Substitutions in a minibinder against a bacterial four helix bundle protein

The target was a bacterial four helix bundle protein, or possibly one domain of it.

Target sequence: MTENKNSKPYDLEERTAKFAENCRDFIKGLSKTISNIEYSKQLIRSSGSQAANYIEANEALSKKDFIHRIRICRKETKESCLWLRLSETNNIDISEKQKQYLQNEAIEIRKIFTSILNKSVL

Starting binder sequence: SMRDIIERDIRTLRKVLKGADDTSPEAKAQRERVAVKLVAALAYFELADDGSNKELLKEYIRLLQRVFAAA

All structures and binding outcomes described here were predicted by computation, and none was measured in an experiment.

Design 1 placed V36→Y in the binder's second helix. Predicted binding after this substitution was on par with that of the starting binder. Neither version could be positioned reliably on the target, so no contacts explained why a large aromatic ring did about as well as a small branched side chain. The starting binder remained the parent sequence, meaning the best design so far and the one from which the next was made.

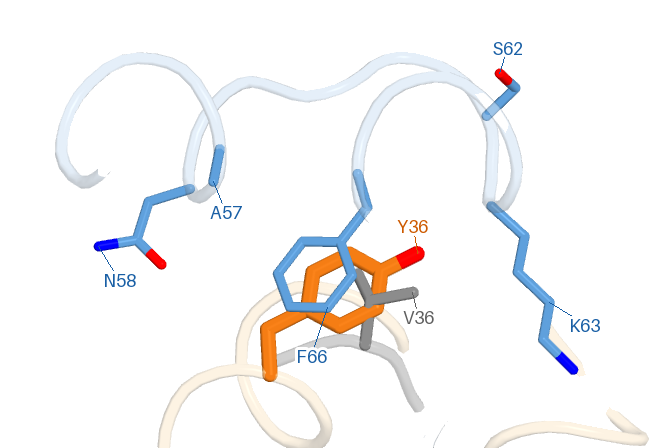
V36→Y in the binder near target A57, N58, S62, K63 and F66, with the old side chain in gray, the new one in orange and target residues in blue. Here and below, any dashes link polar atoms that lie close in one sampled model; some don't hold up in repeat predictions, and the text doesn't count them.

Design 2, the M2→I variant, was likely to bind the target about as well as the parent sequence. It exchanged a flexible hydrophobic side chain in the first helix for a stiffer, branched one. The arrangement of the complex stayed uncertain, and methionine was kept.

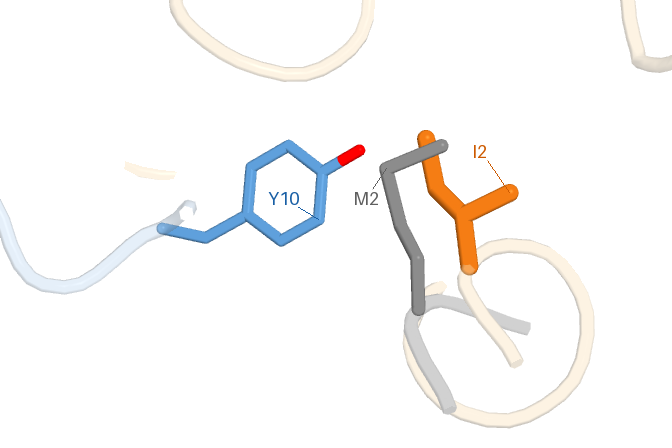
M2→I in the binder, shown with target Y10.

With K37→L, design 3 appeared in the prediction to bind less tightly than the parent sequence. Leucine removed a positive charge from the second helix, but without a dependable structure for either complex, the loss could not be traced to an interaction. Lysine stayed.

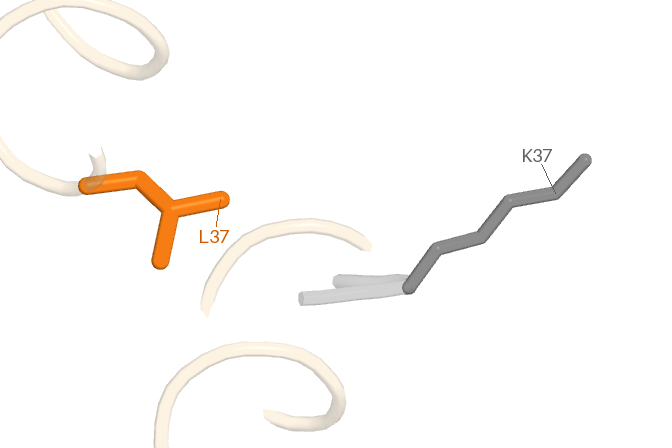
K37→L, with the old binder superimposed on the new pose and no target residue near enough to be drawn.

Design 4, the Y44→D variant, probably bound worse than the parent sequence, according to the model. Aspartate offers much less nonpolar surface than tyrosine and is a poor helix former. Either property might have mattered in the second helix, although there were no trustworthy contacts to judge by. The substitution was dropped.

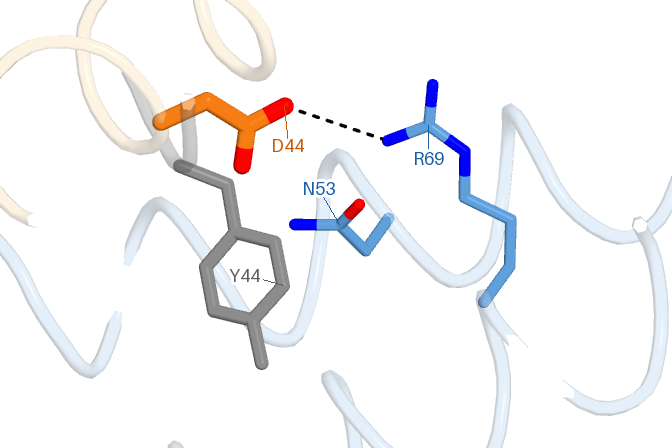
Y44→D, with the old binder superimposed on the new pose and target N53 and R69 drawn.

Design 5 carried F68→W in the third helix and was predicted to be a stronger binder than the parent sequence. With phenylalanine the binder had no well-defined placement, whereas with tryptophan it had one. Binder W68 lay against target K63, I67 and S120, made a hydrogen bond from its own backbone to K63, and made another to the backbone of S120. Tryptophan has a broader ring system than phenylalanine and an NH that can donate a hydrogen bond, which plausibly suited this partly nonpolar, partly polar patch. Design 5 became the parent sequence.

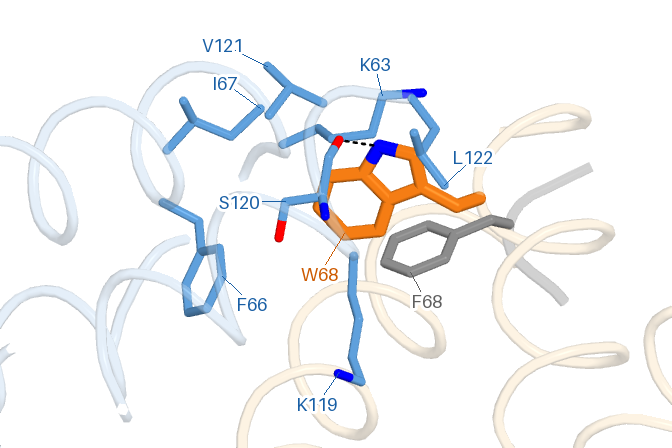
F68→W in the binder among target K63, F66, I67, K119, S120, V121 and L122.

In design 6, modelled binding after E46→Q was worse than that of the parent sequence. Binder E46, in the second helix, had formed a salt bridge with target K119, and the variant could no longer be placed with confidence. Glutamine has nearly the shape of glutamate but is neutral, so the negative charge was probably what counted. Glutamate was retained.

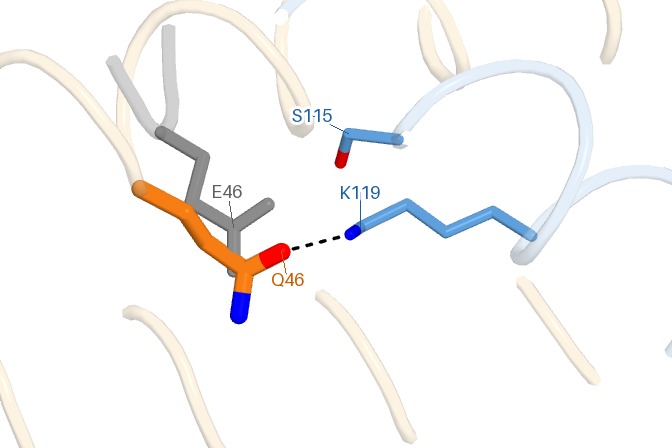
E46→Q in the binder, shown with target S115 and K119.

Design 7, the E32→D variant, was expected to bind far less avidly than the parent sequence. Binder E32, also in the second helix, had rested against target S62 and K63, where a loop runs into a helix, and had hydrogen bonded to the K63 backbone. Aspartate keeps the charge but is one methylene shorter, and it may have lacked the reach for these contacts. The variant had no settled position on the target and was discarded.

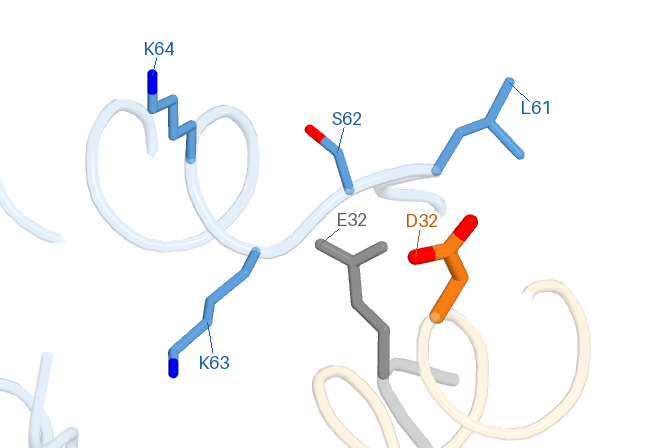
E32→D in the binder beside target L61, S62, K63 and K64.

With A40→L, design 8 appeared in the model to bind much less tightly than the parent sequence. Binder A40, in the second helix, had only grazed target Y54 and I116. Such light contact can suggest a cavity to be filled, yet leucine left the complex poorly defined. A likely reading was that the helices approached too closely here to admit the extra bulk. Alanine was kept.

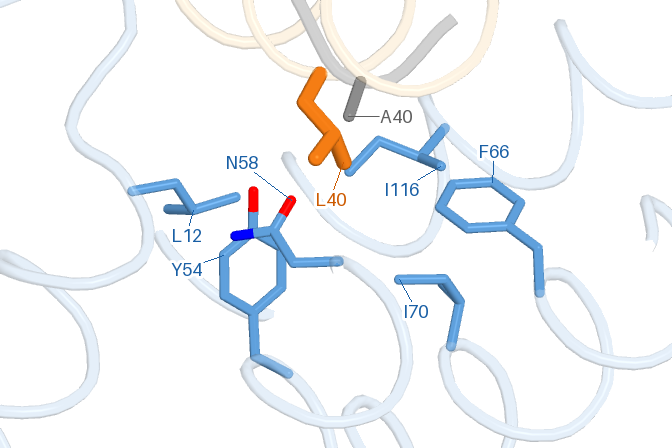
A40→L in the binder, shown with target L12, Y54, N58, F66, I70 and I116.

Design 9, the Q65→F variant, was computed to bind far worse than the parent sequence. Binder Q65, in the third helix, had leaned on L122, the last residue of the target chain. Phenylalanine is ordinarily a good partner for leucine, but no reliable complex emerged. A chain end may offer a ring little shelter, though this contact alone did not explain so large a loss. The parent sequence was unchanged.

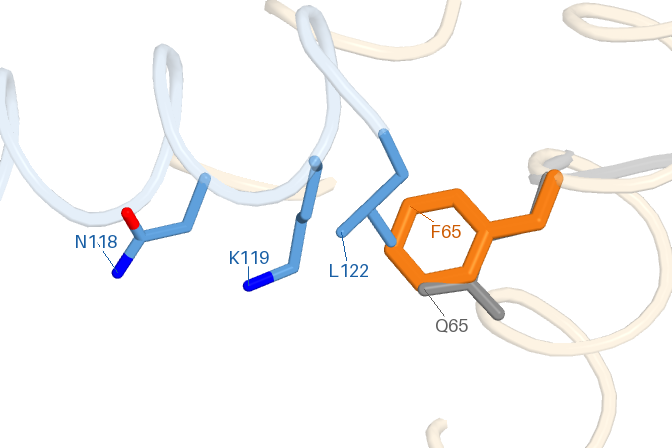
Q65→F, with the variant superimposed on the earlier design's pose and target N118, K119 and L122 drawn.

Design 10 carried Q65→W and was predicted to be a much weaker binder than the parent sequence. Replacing the glutamine that touched target L122 again left the binder's placement uncertain. The shared result for two aromatic residues suggested that this position was better served by a slim, flexible, polar side chain, and glutamine stayed.

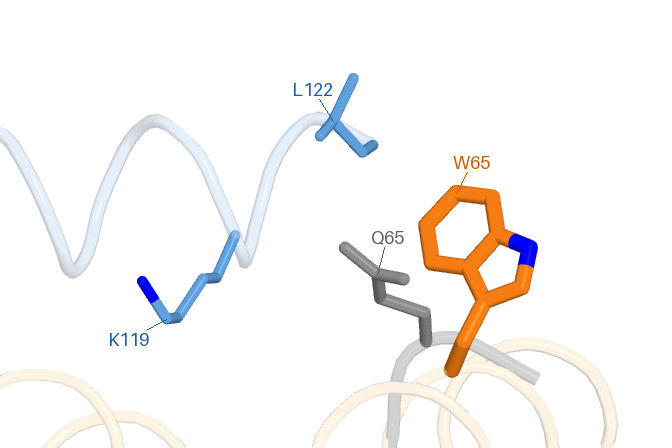
Q65→W in the binder near target K119 and L122.

Design 11 combined E32→R/L47→Y, both in the second helix, and its predicted binding was better than that of the parent sequence. Where binder E32 had touched target S62 and K63 and bonded to the K63 backbone, R32 lay along target L61 and S62 and hydrogen bonded to the backbones of A60 and L61. Arginine is long and rich in hydrogen bond donors, a sensible match for the free carbonyl groups of a loop.

Binder L47 had sat against target K111 and I112, whereas Y47 touched target E108 and hydrogen bonded to it. Elsewhere, binder I5 met target P9, and binder W68 lost its hydrogen bonds to target K63 and S120. This comparison alone could not assign the gain to either substitution. Both were carried forward in the new parent sequence.

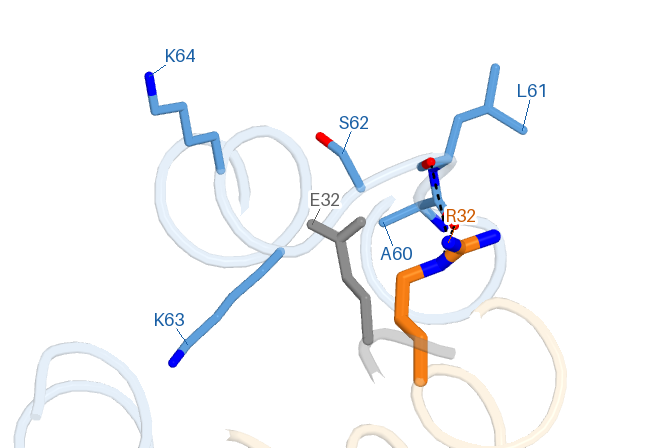
E32→R in the binder alongside target A60, L61, S62, K63 and K64.

Design 12, the V36→Q variant, was expected to bind less avidly than the parent sequence. Binder V36 had been in contact with target F66. Glutamine kept that contact and added a hydrogen bond to the backbone of target A57. However, binder Y47 moved from target E108 to K111 and I112, giving up its hydrogen bond, and binder I5 parted from target P9. The new bond may not have repaid these shifts or the cost of stripping water from an amide beside an aromatic ring. Valine was retained.

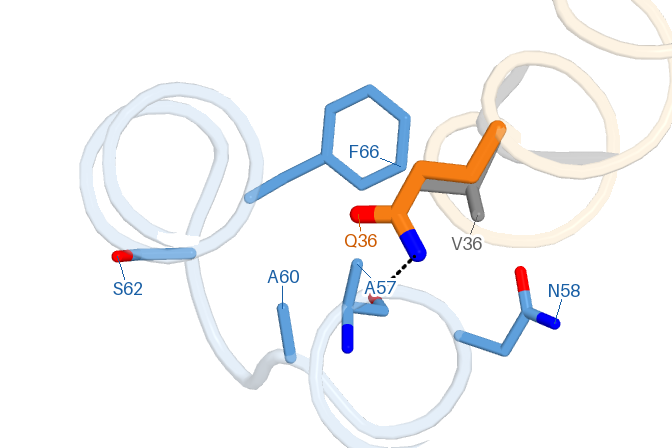
V36→Q in the binder near target A57, N58, A60, S62 and F66.

With E46→Y/W68→D, design 13 appeared in the prediction to bind far less tightly than the parent sequence. The pair removed both the carboxylate that had bridged to target K119 and the ring that had covered target K63, F66 and S120. No dependable complex remained, and the loss could not be divided between the substitutions. Neither was kept.

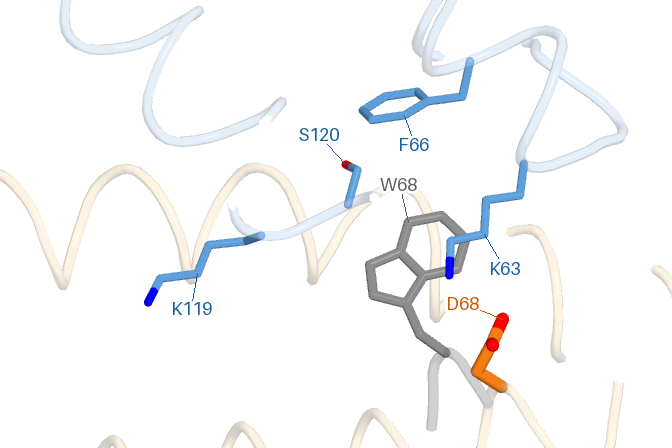
W68→D in the binder, shown with target K63, F66, K119 and S120.

Design 14 applied E46→Q to the current parent sequence and, by the model's estimate, probably bound far worse. The salt bridge to target K119 was once more removed, and the binder's position again became uncertain. A loss in two backgrounds strengthened the inference that a neutral amide could not stand in for this charge. Glutamate stayed.

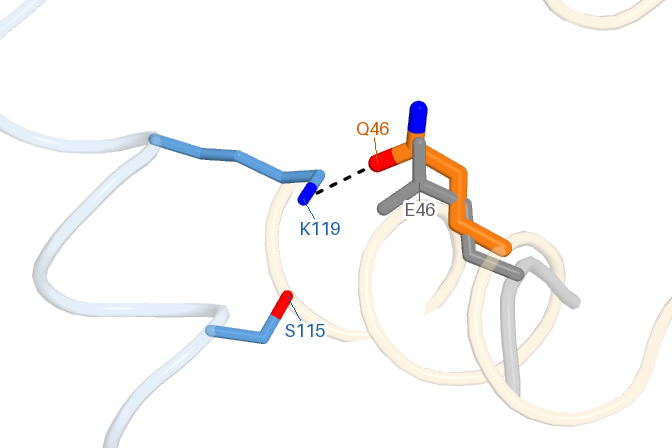
E46→Q in the binder beside target S115 and K119.

Design 15 carried V36→R and was predicted to be a much weaker binder than the parent sequence. A compact hydrocarbon against target F66 gave way to a long, charged side chain, and the variant could not be docked convincingly. Partly burying a charge at this site was a plausible cause. The substitution was rejected.

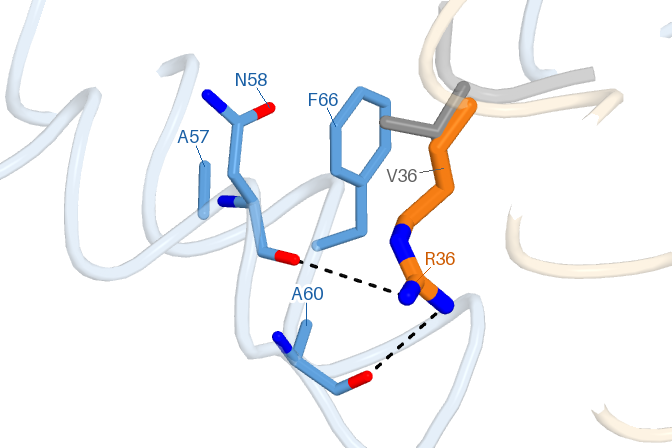
V36→R in the binder near target A57, N58, A60 and F66.

In design 16, computed binding after W68→F was far worse than that of the parent sequence. Tryptophan had spanned target K63, F66 and S120, and restoring the starting phenylalanine left no well-defined complex. Because binder W68 had already lost its hydrogen bonds in this parent sequence, its advantage probably owed much to the size and shape of its ring. Tryptophan was kept.

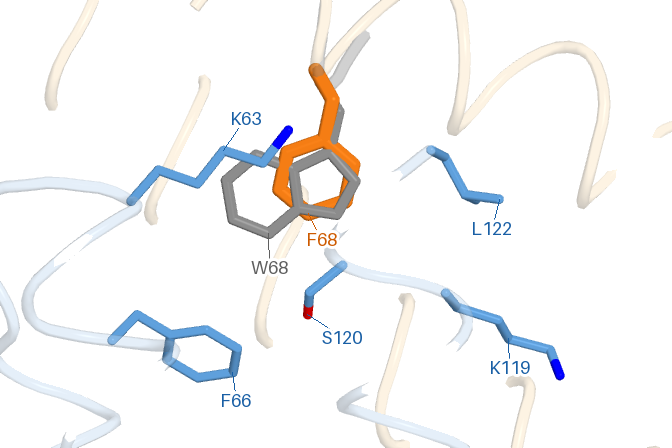
W68→F in the binder among target K63, F66, K119, S120 and L122.

Design 17, the Y47→L variant, was expected to bind more avidly than the parent sequence. It gave up tyrosine's contact and hydrogen bond with target E108 and returned leucine to target K111 and I112, while binder Y44 gained contact with target P9. Nonpolar packing against an isoleucine and the hydrocarbon stem of a lysine was apparently worth more than a hydrogen bond for which water could compete.

Design 17 became the parent sequence. It differed from design 5 only by E32→R, which showed that arginine accounted for the predicted gain in design 11 and that the accompanying tyrosine had held it back.

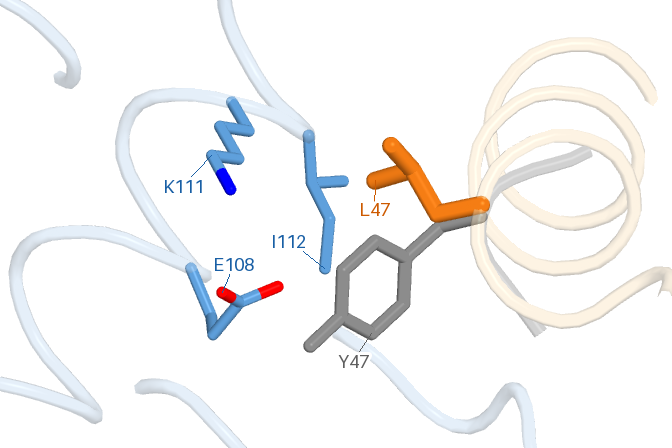
Y47→L in the binder, shown with target E108, K111 and I112.

With Y44→M, design 18 appeared in the model to bind far more tightly than the parent sequence. Binder Y44 had touched P9 and Y10 in the loop near the target's N terminus. M44 lay against target Y10 and D11 and reached L12 and I112 on the target's helices. Other contacts formed as well: binder M2 met target Y10, binder A40 met target L12, and binder A43 met target I112. The flexible, unbranched methionine probably fitted a nonpolar recess that a rigid ring could not, allowing the surrounding surfaces to close together. Design 18 became the parent sequence.

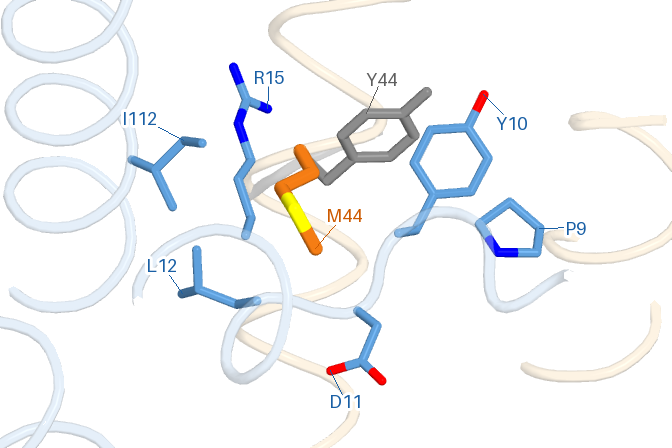
Y44→M in the binder among target P9, Y10, D11, L12, R15 and I112.

Design 19, the I5→F/V36→Y variant, was computed to bind about as well as the parent sequence. In the first helix, binder F5 touched target P9 and Y10 just as isoleucine had. Binder Y36 kept valine's contacts with target N58 and F66, reached A60, and hydrogen bonded to the backbones of A60 and S62. Meanwhile, hydrogen bonds were lost between binder R32 and the target A60 backbone and between binder E46 and target S115. The gains and losses may have cancelled, although the separate effects of the substitutions were unknown. Neither was carried forward.

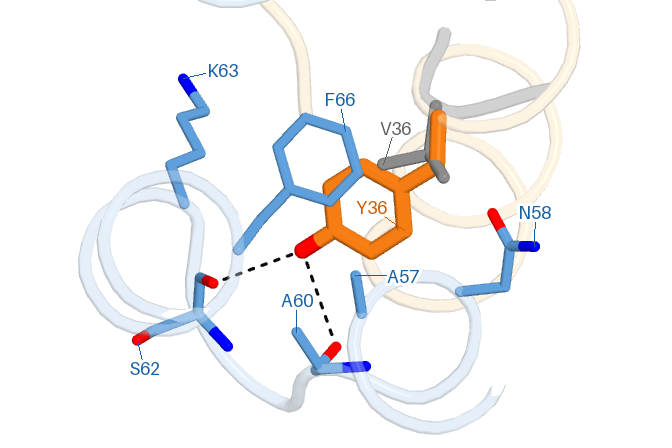
V36→Y in the binder near target A57, N58, A60, S62, K63 and F66.

The best design overall was design 18, which differed from the start by E32→R/Y44→M/F68→W. It was predicted to bind far better than the starting binder, and its interface was modelled with confidence.

Final binder sequence: SMRDIIERDIRTLRKVLKGADDTSPEAKAQRRRVAVKLVAALAMFELADDGSNKELLKEYIRLLQRVWAAA

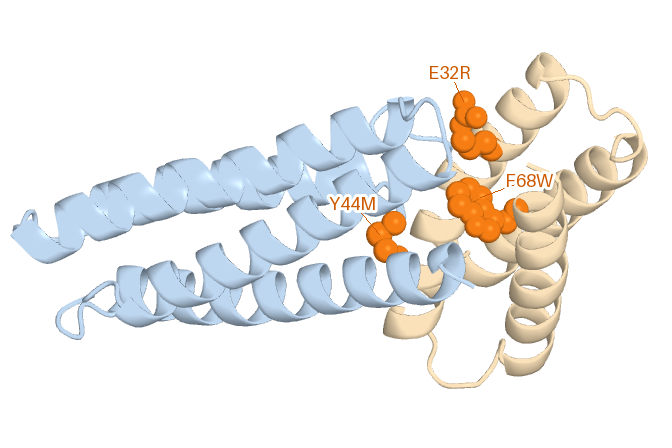
The whole final complex, with the target in pale blue, the binder in pale orange and the side chains from E32→R/Y44→M/F68→W as orange spheres.

The predictions favored a binder whose second helix presented a strip of small and medium nonpolar side chains. Flexible M44 fitted among target Y10, D11, L12 and I112, small A40 and A43 lay against target L12 and I112 respectively, and L47 covered target E108, K111 and I112. Binder V36 met target N58 and F66, while binder V39 met target F66, I116 and K119. From the first helix, M2 and I5 added nonpolar contact with the target's N-terminal loop.

Around this strip, the predictions favored a long hydrogen bond donor at binder position 32 for the backbones of target A60 and L61, a negative charge at position 46 for target K119, and a broad tryptophan ring at position 68 against target K63 and S120. In the binder they disfavored aspartate at 32 or 44, glutamine or arginine at 36, leucine at 37 or 40, a neutral amide at 46, aromatic rings at 65 and the smaller phenylalanine at 68. Tyrosine was tolerated at 36 without evident benefit, but at 44 and 47 the predictions preferred methionine and leucine, even where the ring had offered a hydrogen bond.